# Reading a Minibinder Interface on a SocA-like Panacea Domain Protein

The target is the antitoxin SocA-like Panacea domain-containing protein from *Brachyspira*.

Target sequence: MNNKYNDNKKYETIVHYIINSCDDIRKLGSIKLNKILFYSDCDMFVRKNKTITNDKYIKRQFGPVPKKILTILSNLEKKKKISIRNPSQNRLYDTTLYFSLTDDMDLDILTAEEVSILEHYLKIISNNYTAKEISEISHDRIWELADLGEEIPIYTIHASETEEINADDIEALSAAL

Starting binder: GETYYVLKAVKLDGKYYAVLARIDGDDVEILFVSPGVDEDDVDVFAMFSPERRIFVILRIYGDDSSLFTVDVANN

Predicted complex (target, then binder):
Amino acid sequence: MNNKYNDNKKYETIVHYIINSCDDIRKLGSIKLNKILFYSDCDMFVRKNKTITNDKYIKRQFGPVPKKILTILSNLEKKKKISIRNPSQNRLYDTTLYFSLTDDMDLDILTAEEVSILEHYLKIISNNYTAKEISEISHDRIWELADLGEEIPIYTIHASETEEINADDIEALSAAL
Amino acid sequence: GETYYVLKAVKLDGKYYAVLARIDGDDVEILFVSPGVDEDDVDVFAMFSPERRIFVILRIYGDDSSLFTVDVANN
């Protein structure tokens, strides 16, 4: 028994719930699953200063990825809770498909608030975006007056290196430190 | 004029910081500076909650990450 400190029961339930609650398996996939978890954790963090998954995030090609997600998926598959089909050469099947094999899950491990948040981002992300769209949704800035009767429910900025800092920025940063 | 927010990963004196700034014309206001880290290869992401007027900042460095919030509702 080499997994004595691994208590992933809640996290496995979170991921199984998302997969089981998706009404069209073609509308999910690995990219969207990662985004659903990320935005749900952020939303809970705004509300309660804690996350739902209690995971860390790493940088991958399409943005932040939960550090444990592959382990969680593998555990669910080993337990016969899900089946995973990887992308094929056919463009129609070039995203990962997750099949829920059972409705049997212990939802009592999740609070009503956690379920509500997960369901919210599942519905938005699975129904309103392609995998390409949600991967490419990024802004170099966010306008305060959002000139929008348009709904943009998810705003993301990414910065991996600093643009050149002007003298005013350096002065303000030094004063804030 | 137009007001907007930018997010930067900044190196200063050998440390990396996540910085959120508000830009209003020529005015720059630093709203948040994370604790510094020694790690190279820092990535910073932000998600904005328009309903709450709060940024959630994810900073990734090495095999670790941190989350921060910045409330901009009255700024």

Every structure and every verdict on binding below is computed; none comes from an experiment.

## Strand 4 and the loop facing Lys67

The first design makes F48Y/D63Y, one mutation in the binder's fourth strand and one in a loop. It is predicted to boost binding. In the starting binder, Phe48 lies against the target's Ile142 and Tyr155, and its backbone pairs with that of Tyr155. Tyr48 keeps the backbone pairing and the contact with Ile142, but no longer packs against Tyr155. At position 63, the binder's backbone hydrogen bonds to the target's Lys67 both before and after. Elsewhere, a salt bridge from the binder's Arg53 to the target's Glu144 disappears. These contacts don't explain the gain, and the two mutations can't be separated. Both carry forward, and this design becomes the reference.

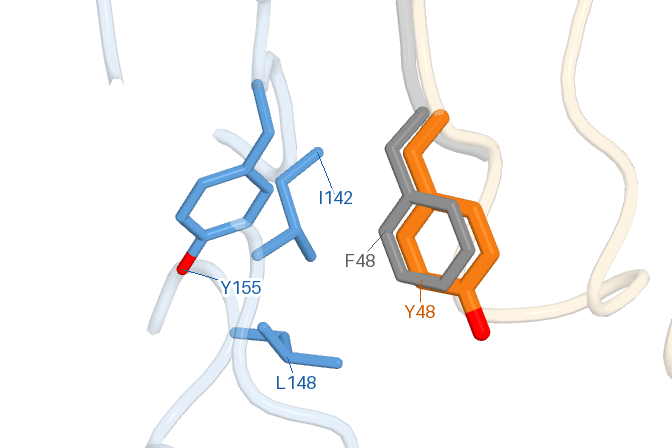
F48Y in close-up, with the old side chain in gray, the new one in orange, and the target's Ile142, Leu148 and Tyr155 in blue. Throughout, dashed lines are the polar contacts of just the one model drawn; the text counts only contacts that most of the models share.

## The first strand and its surroundings

The next design combines V6I/L7I/Y63F/L67I. It comes out far behind the reference in the prediction. In the reference, Val6 touches the target's Arg141, Leu7 packs against Ile157, and Leu67 rests on Phe45, while Tyr63 holds its backbone bond to Lys67. With all four changed, the model no longer settles on a dependable placement for the binder. Each swap is mild, but together they reshape several greasy side chains at once, which may disturb the fit. No single one can be blamed, and the reference stands.

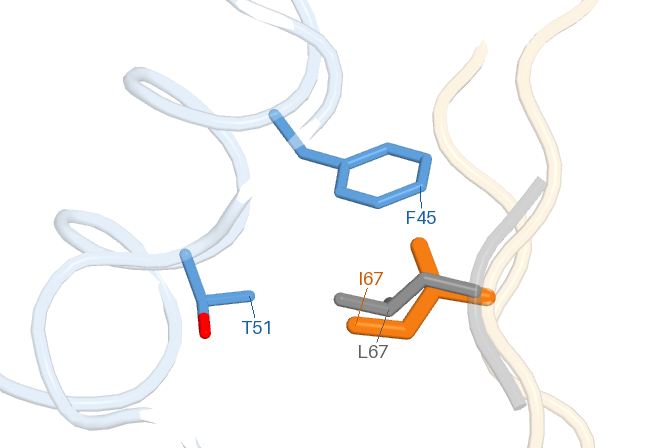
L67I in close-up, beside the target's Phe45 and Thr51.

L7G/Y16W/D41E/R52L follows, spread over two strands and two loops. This design is strongly disfavored by the calculation. Leu7 again starts out against the target's Ile157, and Tyr16 packs on Glu161. Asp41 sits near that same Glu161, an uncomfortable pairing of two negative charges that glutamate would preserve. Arg52 packs on Val46 but lies close to the target's Arg47, so leucine removes a clash of like charges. Even so, the binder's position becomes uncertain. One plausible contributor is glycine, which has no side chain to offer Ile157, though the four mutations were only tried together. None is kept.

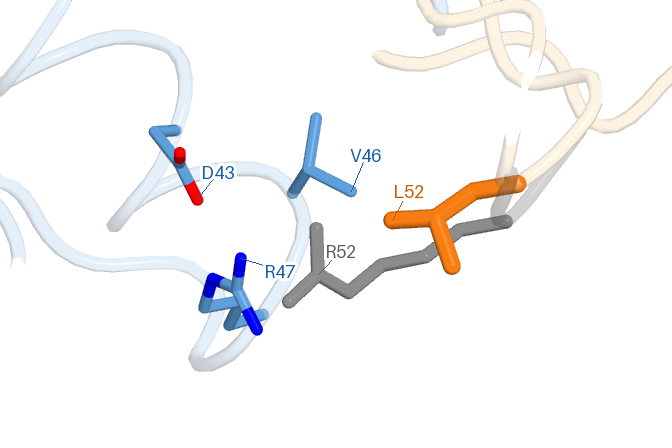
R52L in close-up, beside the target's Asp43, Val46 and Arg47.

## Strand 6 beside Phe45 and Tyr57

T69R is a single mutation in the sixth strand. It is expected to be a much weaker binder than the reference. Thr69 is a small residue resting on the target's Phe45. With arginine there, the prediction loses its confidence in how the two proteins meet. Perhaps the long, charged side chain doesn't suit these particular surroundings, which still include the original Met47 and Leu67. Thr69 stays for now.

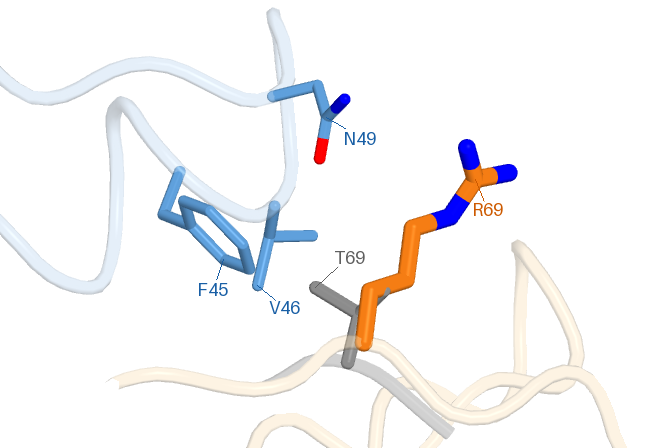
T69R in close-up, beside the target's Phe45, Val46 and Asn49.

T3H/D40K/Y48V/S65D touches four separate places. It, too, is predicted to diminish binding by a wide margin. Thr3 pairs backbone to backbone with the target's Glu144, and Asp40 only grazes Glu161. Tyr48 lies against Ile142. Ser65 is busier: its backbone bonds to Lys56, while its side chain bonds to the backbone of Tyr57. None of these contacts can be relied on in the new model. Valine's lack of an aromatic ring to set against Ile142 may be part of the problem, but the other three mutations could matter as much. The reference is unchanged.

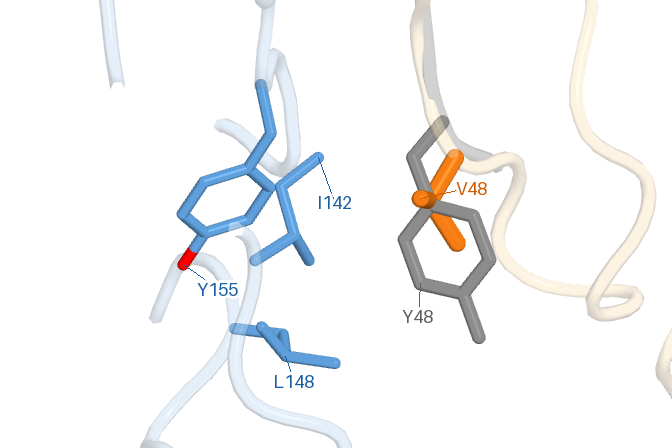
Y48V laid onto the earlier design's pose, beside the target's Ile142, Leu148 and Tyr155.

## Strand 4 against Lys59 and His158

Y4L/Y5F/D41P/F45Y changes two neighbors in the first strand, a loop residue and a strand 4 aromatic. The calculation puts it far behind the reference. Yet most of the interface survives. Leu4 still covers the target's Arg141 and Trp143 and adds Ile142; Phe5 keeps its backbone pairing with Ile142 and its contact with Glu144. Tyr45 still meets Gly63, Pro64 and His158, but drops the contact Phe45 had with Lys59. The binder's Lys11 even gains backbone bonds to Glu163 and Ile165, while Val6 lets go of Arg141. So small a loss doesn't account for so large a drop. All four mutations are set aside.

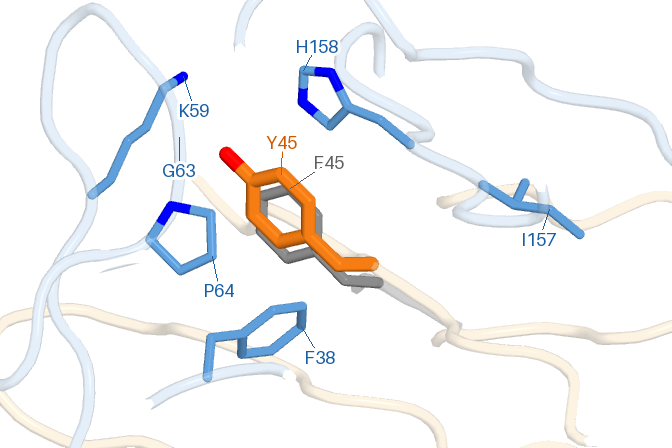
F45Y in close-up, beside the target's Phe38, Lys59, Gly63, Pro64, Ile157 and His158.

D43Y tests one residue in the same strand. It is expected to be a weaker binder, though not drastically so. In the reference, Asp43 packs on the target's Lys59 and hydrogen bonds to His158. Tyr43 still covers Lys59, but the bond to His158 is gone. The binder's Leu12 picks up a contact with Ile170, which doesn't make up the difference. The lost hydrogen bond is the likeliest reason, and Asp43 stays.

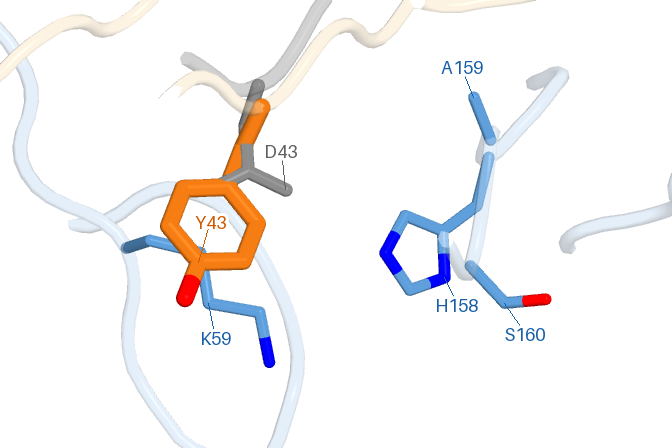
D43Y in close-up, beside the target's Lys59, His158, Ala159 and Ser160.

## The Phe45 and Val46 surface

T3R/M47F/L67M/T69R rebuilds several contacts together. This design comes out ahead in the prediction. Arg3 keeps Thr3's backbone pairing with the target's Glu144 and adds a salt bridge to it. Phe47 holds on to Tyr39 and Cys42, as Met47 did, and also reaches Val46. Met67 extends from Phe45 to Thr51 and Tyr57. Arg69 packs on Phe45, Val46 and Asn49, and its side chain bonds to the backbone of Val46. The binder's Arg53 also regains its salt bridge to Glu144. A few contacts are lost, among them Leu12 on Leu173 and Phe45 on Gly63.

The broader contact probably helps, but no one mutation can claim the credit. T69R is the instructive one: it fared badly alone, yet is accepted in this company. All four join F48Y/D63Y in the new reference.

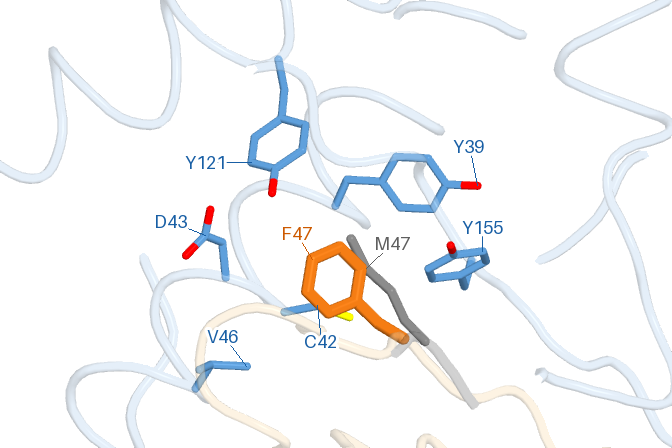
M47F in close-up, beside the target's Tyr39, Cys42, Asp43, Val46, Tyr121 and Tyr155.

## The edge from Tyr57 to Lys67

I60E places an acid in the fifth strand. It is predicted to diminish binding severely. Ile60 packs against the target's Tyr57, Ile58 and Pro64, a largely greasy patch. With glutamate, the model can no longer place the binder with confidence. A negative charge is probably a poor match for such neighbors, and since this mutation stands alone, the loss belongs to it. Ile60 is retained.

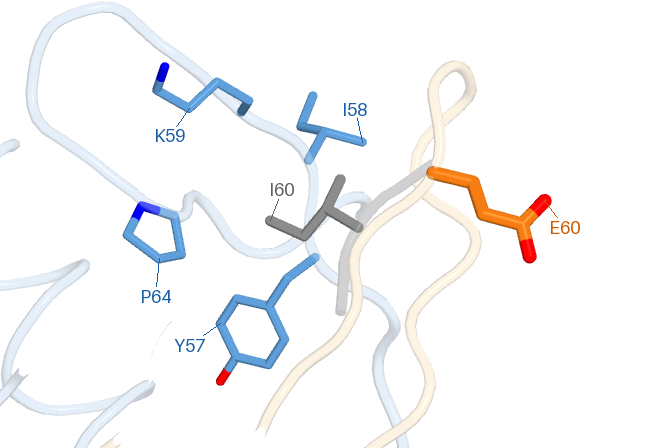
I60E laid onto the earlier design's pose, beside the target's Tyr57, Ile58, Lys59 and Pro64.

Y63Q/F68L pairs the Lys67-facing loop with a strand 6 aromatic. The calculation disfavors it heavily. Tyr63 makes its hydrogen bond to Lys67 through its backbone, so the bond doesn't directly require a tyrosine side chain. Phe68 has only a glancing contact with the target's Phe45. Neither detail accounts for a model that loses track of the binding arrangement, and the pair leaves open which mutation does the damage. Both original residues remain.

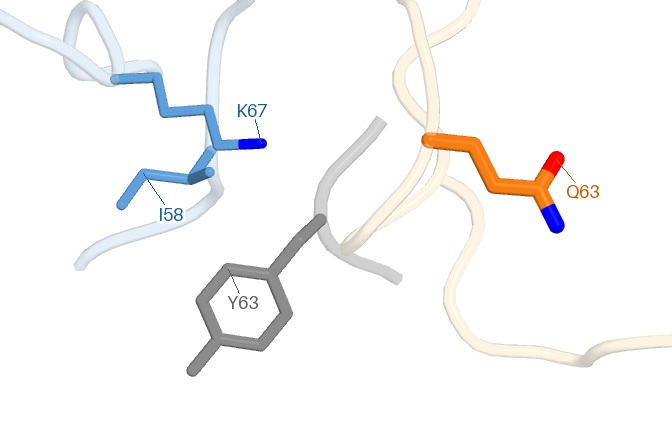
Y63Q laid onto the earlier design's pose, beside the target's Ile58 and Lys67.

## Strands 5 and 6 around Phe45

M67L/R69Y alters two residues that lie on the Phe45 surface. It falls far behind the reference in the prediction. Met67 spans the target's Phe45, Thr51 and Tyr57, while Arg69 packs nearby and bonds through its side chain to the backbone of Val46. Neither set of contacts survives in a trustworthy form. Leucine was already present at 67 in the starting binder, so suspicion leans toward losing Arg69, but the pair doesn't prove it. The reference keeps Met67 and Arg69.

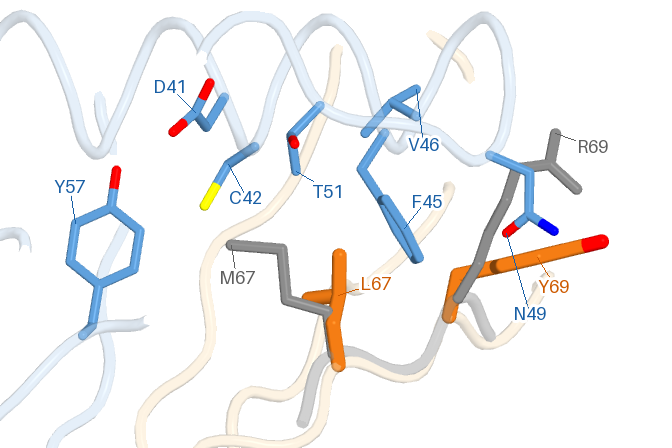
M67L/R69Y laid onto the earlier design's pose, beside the target's Asp41, Cys42, Phe45, Val46, Asn49, Thr51 and Tyr57.

V56I enlarges a fifth-strand side chain by a single carbon. It is nevertheless expected to be a far weaker binder. Like Val56, Ile56 touches the target's Cys42, Phe45 and Val46. The changes appear next door: the binder's Phe47 loses Val46, and Pro50 loses Tyr155. The extra bulk may push neighboring residues out of place. Valine stays.

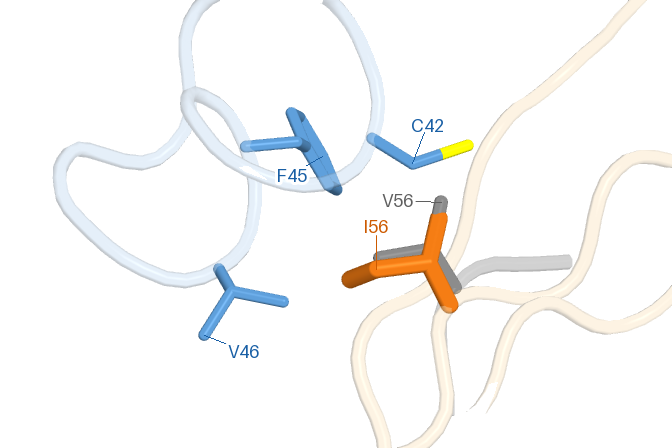
V56I in close-up, beside the target's Cys42, Phe45 and Val46.

F68L now appears by itself. The prediction is sharply against it. Phe68 makes only slight contact with the target's Phe45, too little to explain the result, yet leucine leaves the binder without a settled pose. Phenylalanine's larger aromatic ring may matter more to the binder's own packing than to the target. This mutation alone is enough to undo the predicted interface, and Phe68 remains.

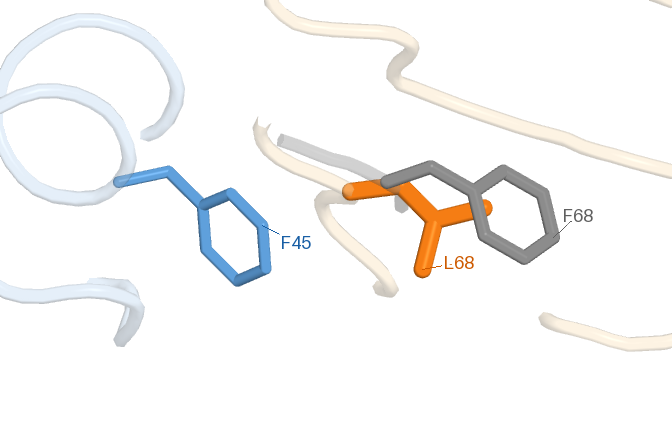
F68L laid onto the earlier design's pose, beside the target's Phe45.

## Back to Ile142 and Tyr155, and across to Leu173

Y48N returns to the fourth strand. It is predicted to diminish binding greatly. Tyr48 lies against the target's Ile142 and Tyr155 while its backbone pairs with that of Tyr155. Asparagine is smaller, polar and not aromatic, so it probably covers these two residues poorly, and the modelled pose is no longer reliable. Tyr48 is kept.

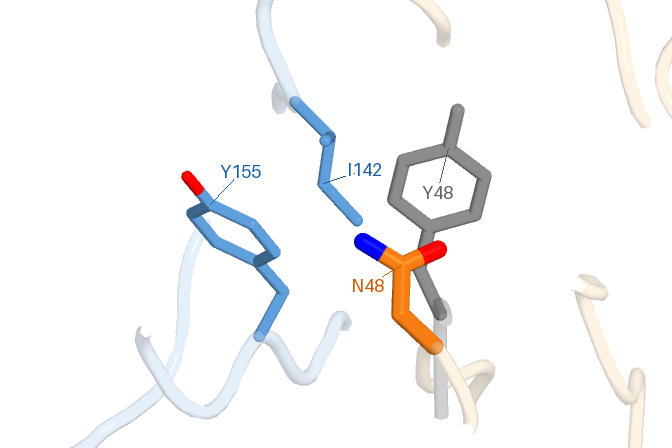
Y48N laid onto the earlier design's pose, beside the target's Ile142 and Tyr155.

R3M/L12V/V42M/F68L brings four mutations together. It is expected to be a much weaker binder. Methionine at 3 cannot form Arg3's salt bridge with the target's Glu144. Leu12 brushes Ile170 and Leu173, and Val42 lightly meets the stretch from Ala159 to Glu161. The binding pose is again uncertain. Since F68L does comparable harm alone, it could be sufficient here, and the other three can't be judged. Nothing changes in the reference.

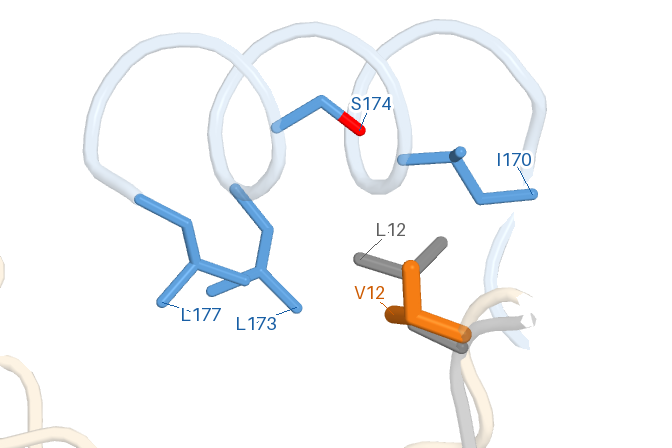
L12V laid onto the earlier design's pose, beside the target's Ile170, Leu173, Ser174 and Leu177.

## The corner at Val46

S49D puts an acid in strand 4. The calculation favors it over the reference. Asp49 still packs on the target's Val46, as Ser49 did, but now sits near the target's own Asp43, where like charges should repel. Farther away, the binder's Leu12 regains Leu173, Tyr17 reaches Leu177, and Phe45 touches Gly63 again. Nothing in the direct contacts of Asp49 explains the improvement, though the mutation was made alone and the gain is its own. S49D is carried forward.

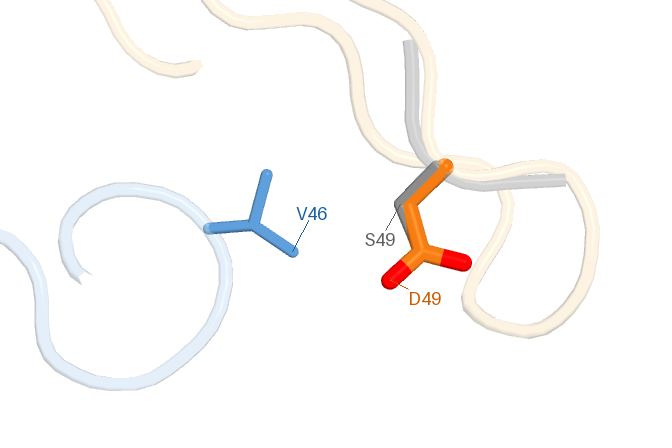
S49D in close-up, beside the target's Val46.

## The complete binder

This last design is the overall best, and the calculation places it far ahead of the starting binder. It carries T3R/M47F/F48Y/S49D/D63Y/L67M/T69R.

Final binder: GERYYVLKAVKLDGKYYAVLARIDGDDVEILFVSPGVDEDDVDVFAFYDPERRIFVILRIYGYDSSMFRVDVANN

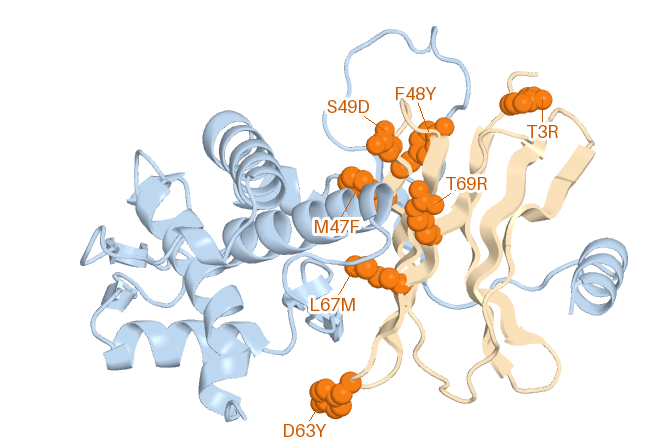
The whole final complex, with the target in pale blue, the binder in pale orange, and the side chains at positions 3, 47, 48, 49, 63, 67 and 69 as orange spheres.

## What this target wants from a binder

The predictions favor a broad, mostly greasy surface framed by well-placed polar contacts. Around the target's Phe45 and Val46, they favor Phe47, Val56, Met67 and Arg69 working together. Val56 has the clearest support, because even isoleucine is costly. Arginine at 69 depends on its surroundings: it failed alone and succeeded alongside T3R/M47F/L67M.

Position 48 favors an aromatic residue against Ile142 and Tyr155. Phenylalanine serves the starting binder and tyrosine the final one, while asparagine fails alone and valine fails within a group. Position 60 calls for a greasy side chain beside Tyr57, Ile58 and Pro64, and glutamate there is best avoided. Phe68 also deserves protection, despite barely meeting the target.

Polar residues matter where they have a partner. Asp43 is favored over tyrosine, plausibly for its hydrogen bond to His158. Arg3 and Arg53 both face Glu144 with the opposite charge, although Arg3's benefit was never isolated. Lys8 with Glu163 and Asp64 with Lys56 form similar pairs in the final model, but neither was tested by mutation. Asp49 is a caution against relying on charge alone, since it is favored despite the nearby target Asp43.

Other lessons are looser. Leu7, against Ile157, was replaced only within losing groups, as was Phe45 of the binder, so keeping both is prudent rather than proven. The safest course the predictions suggest is to preserve the strand 4 backbone pairing with Ile157, Ala159 and Tyr155, keep the greasy contacts closely fitted, and remember that a small change, or one far from the target, can still cost a great deal.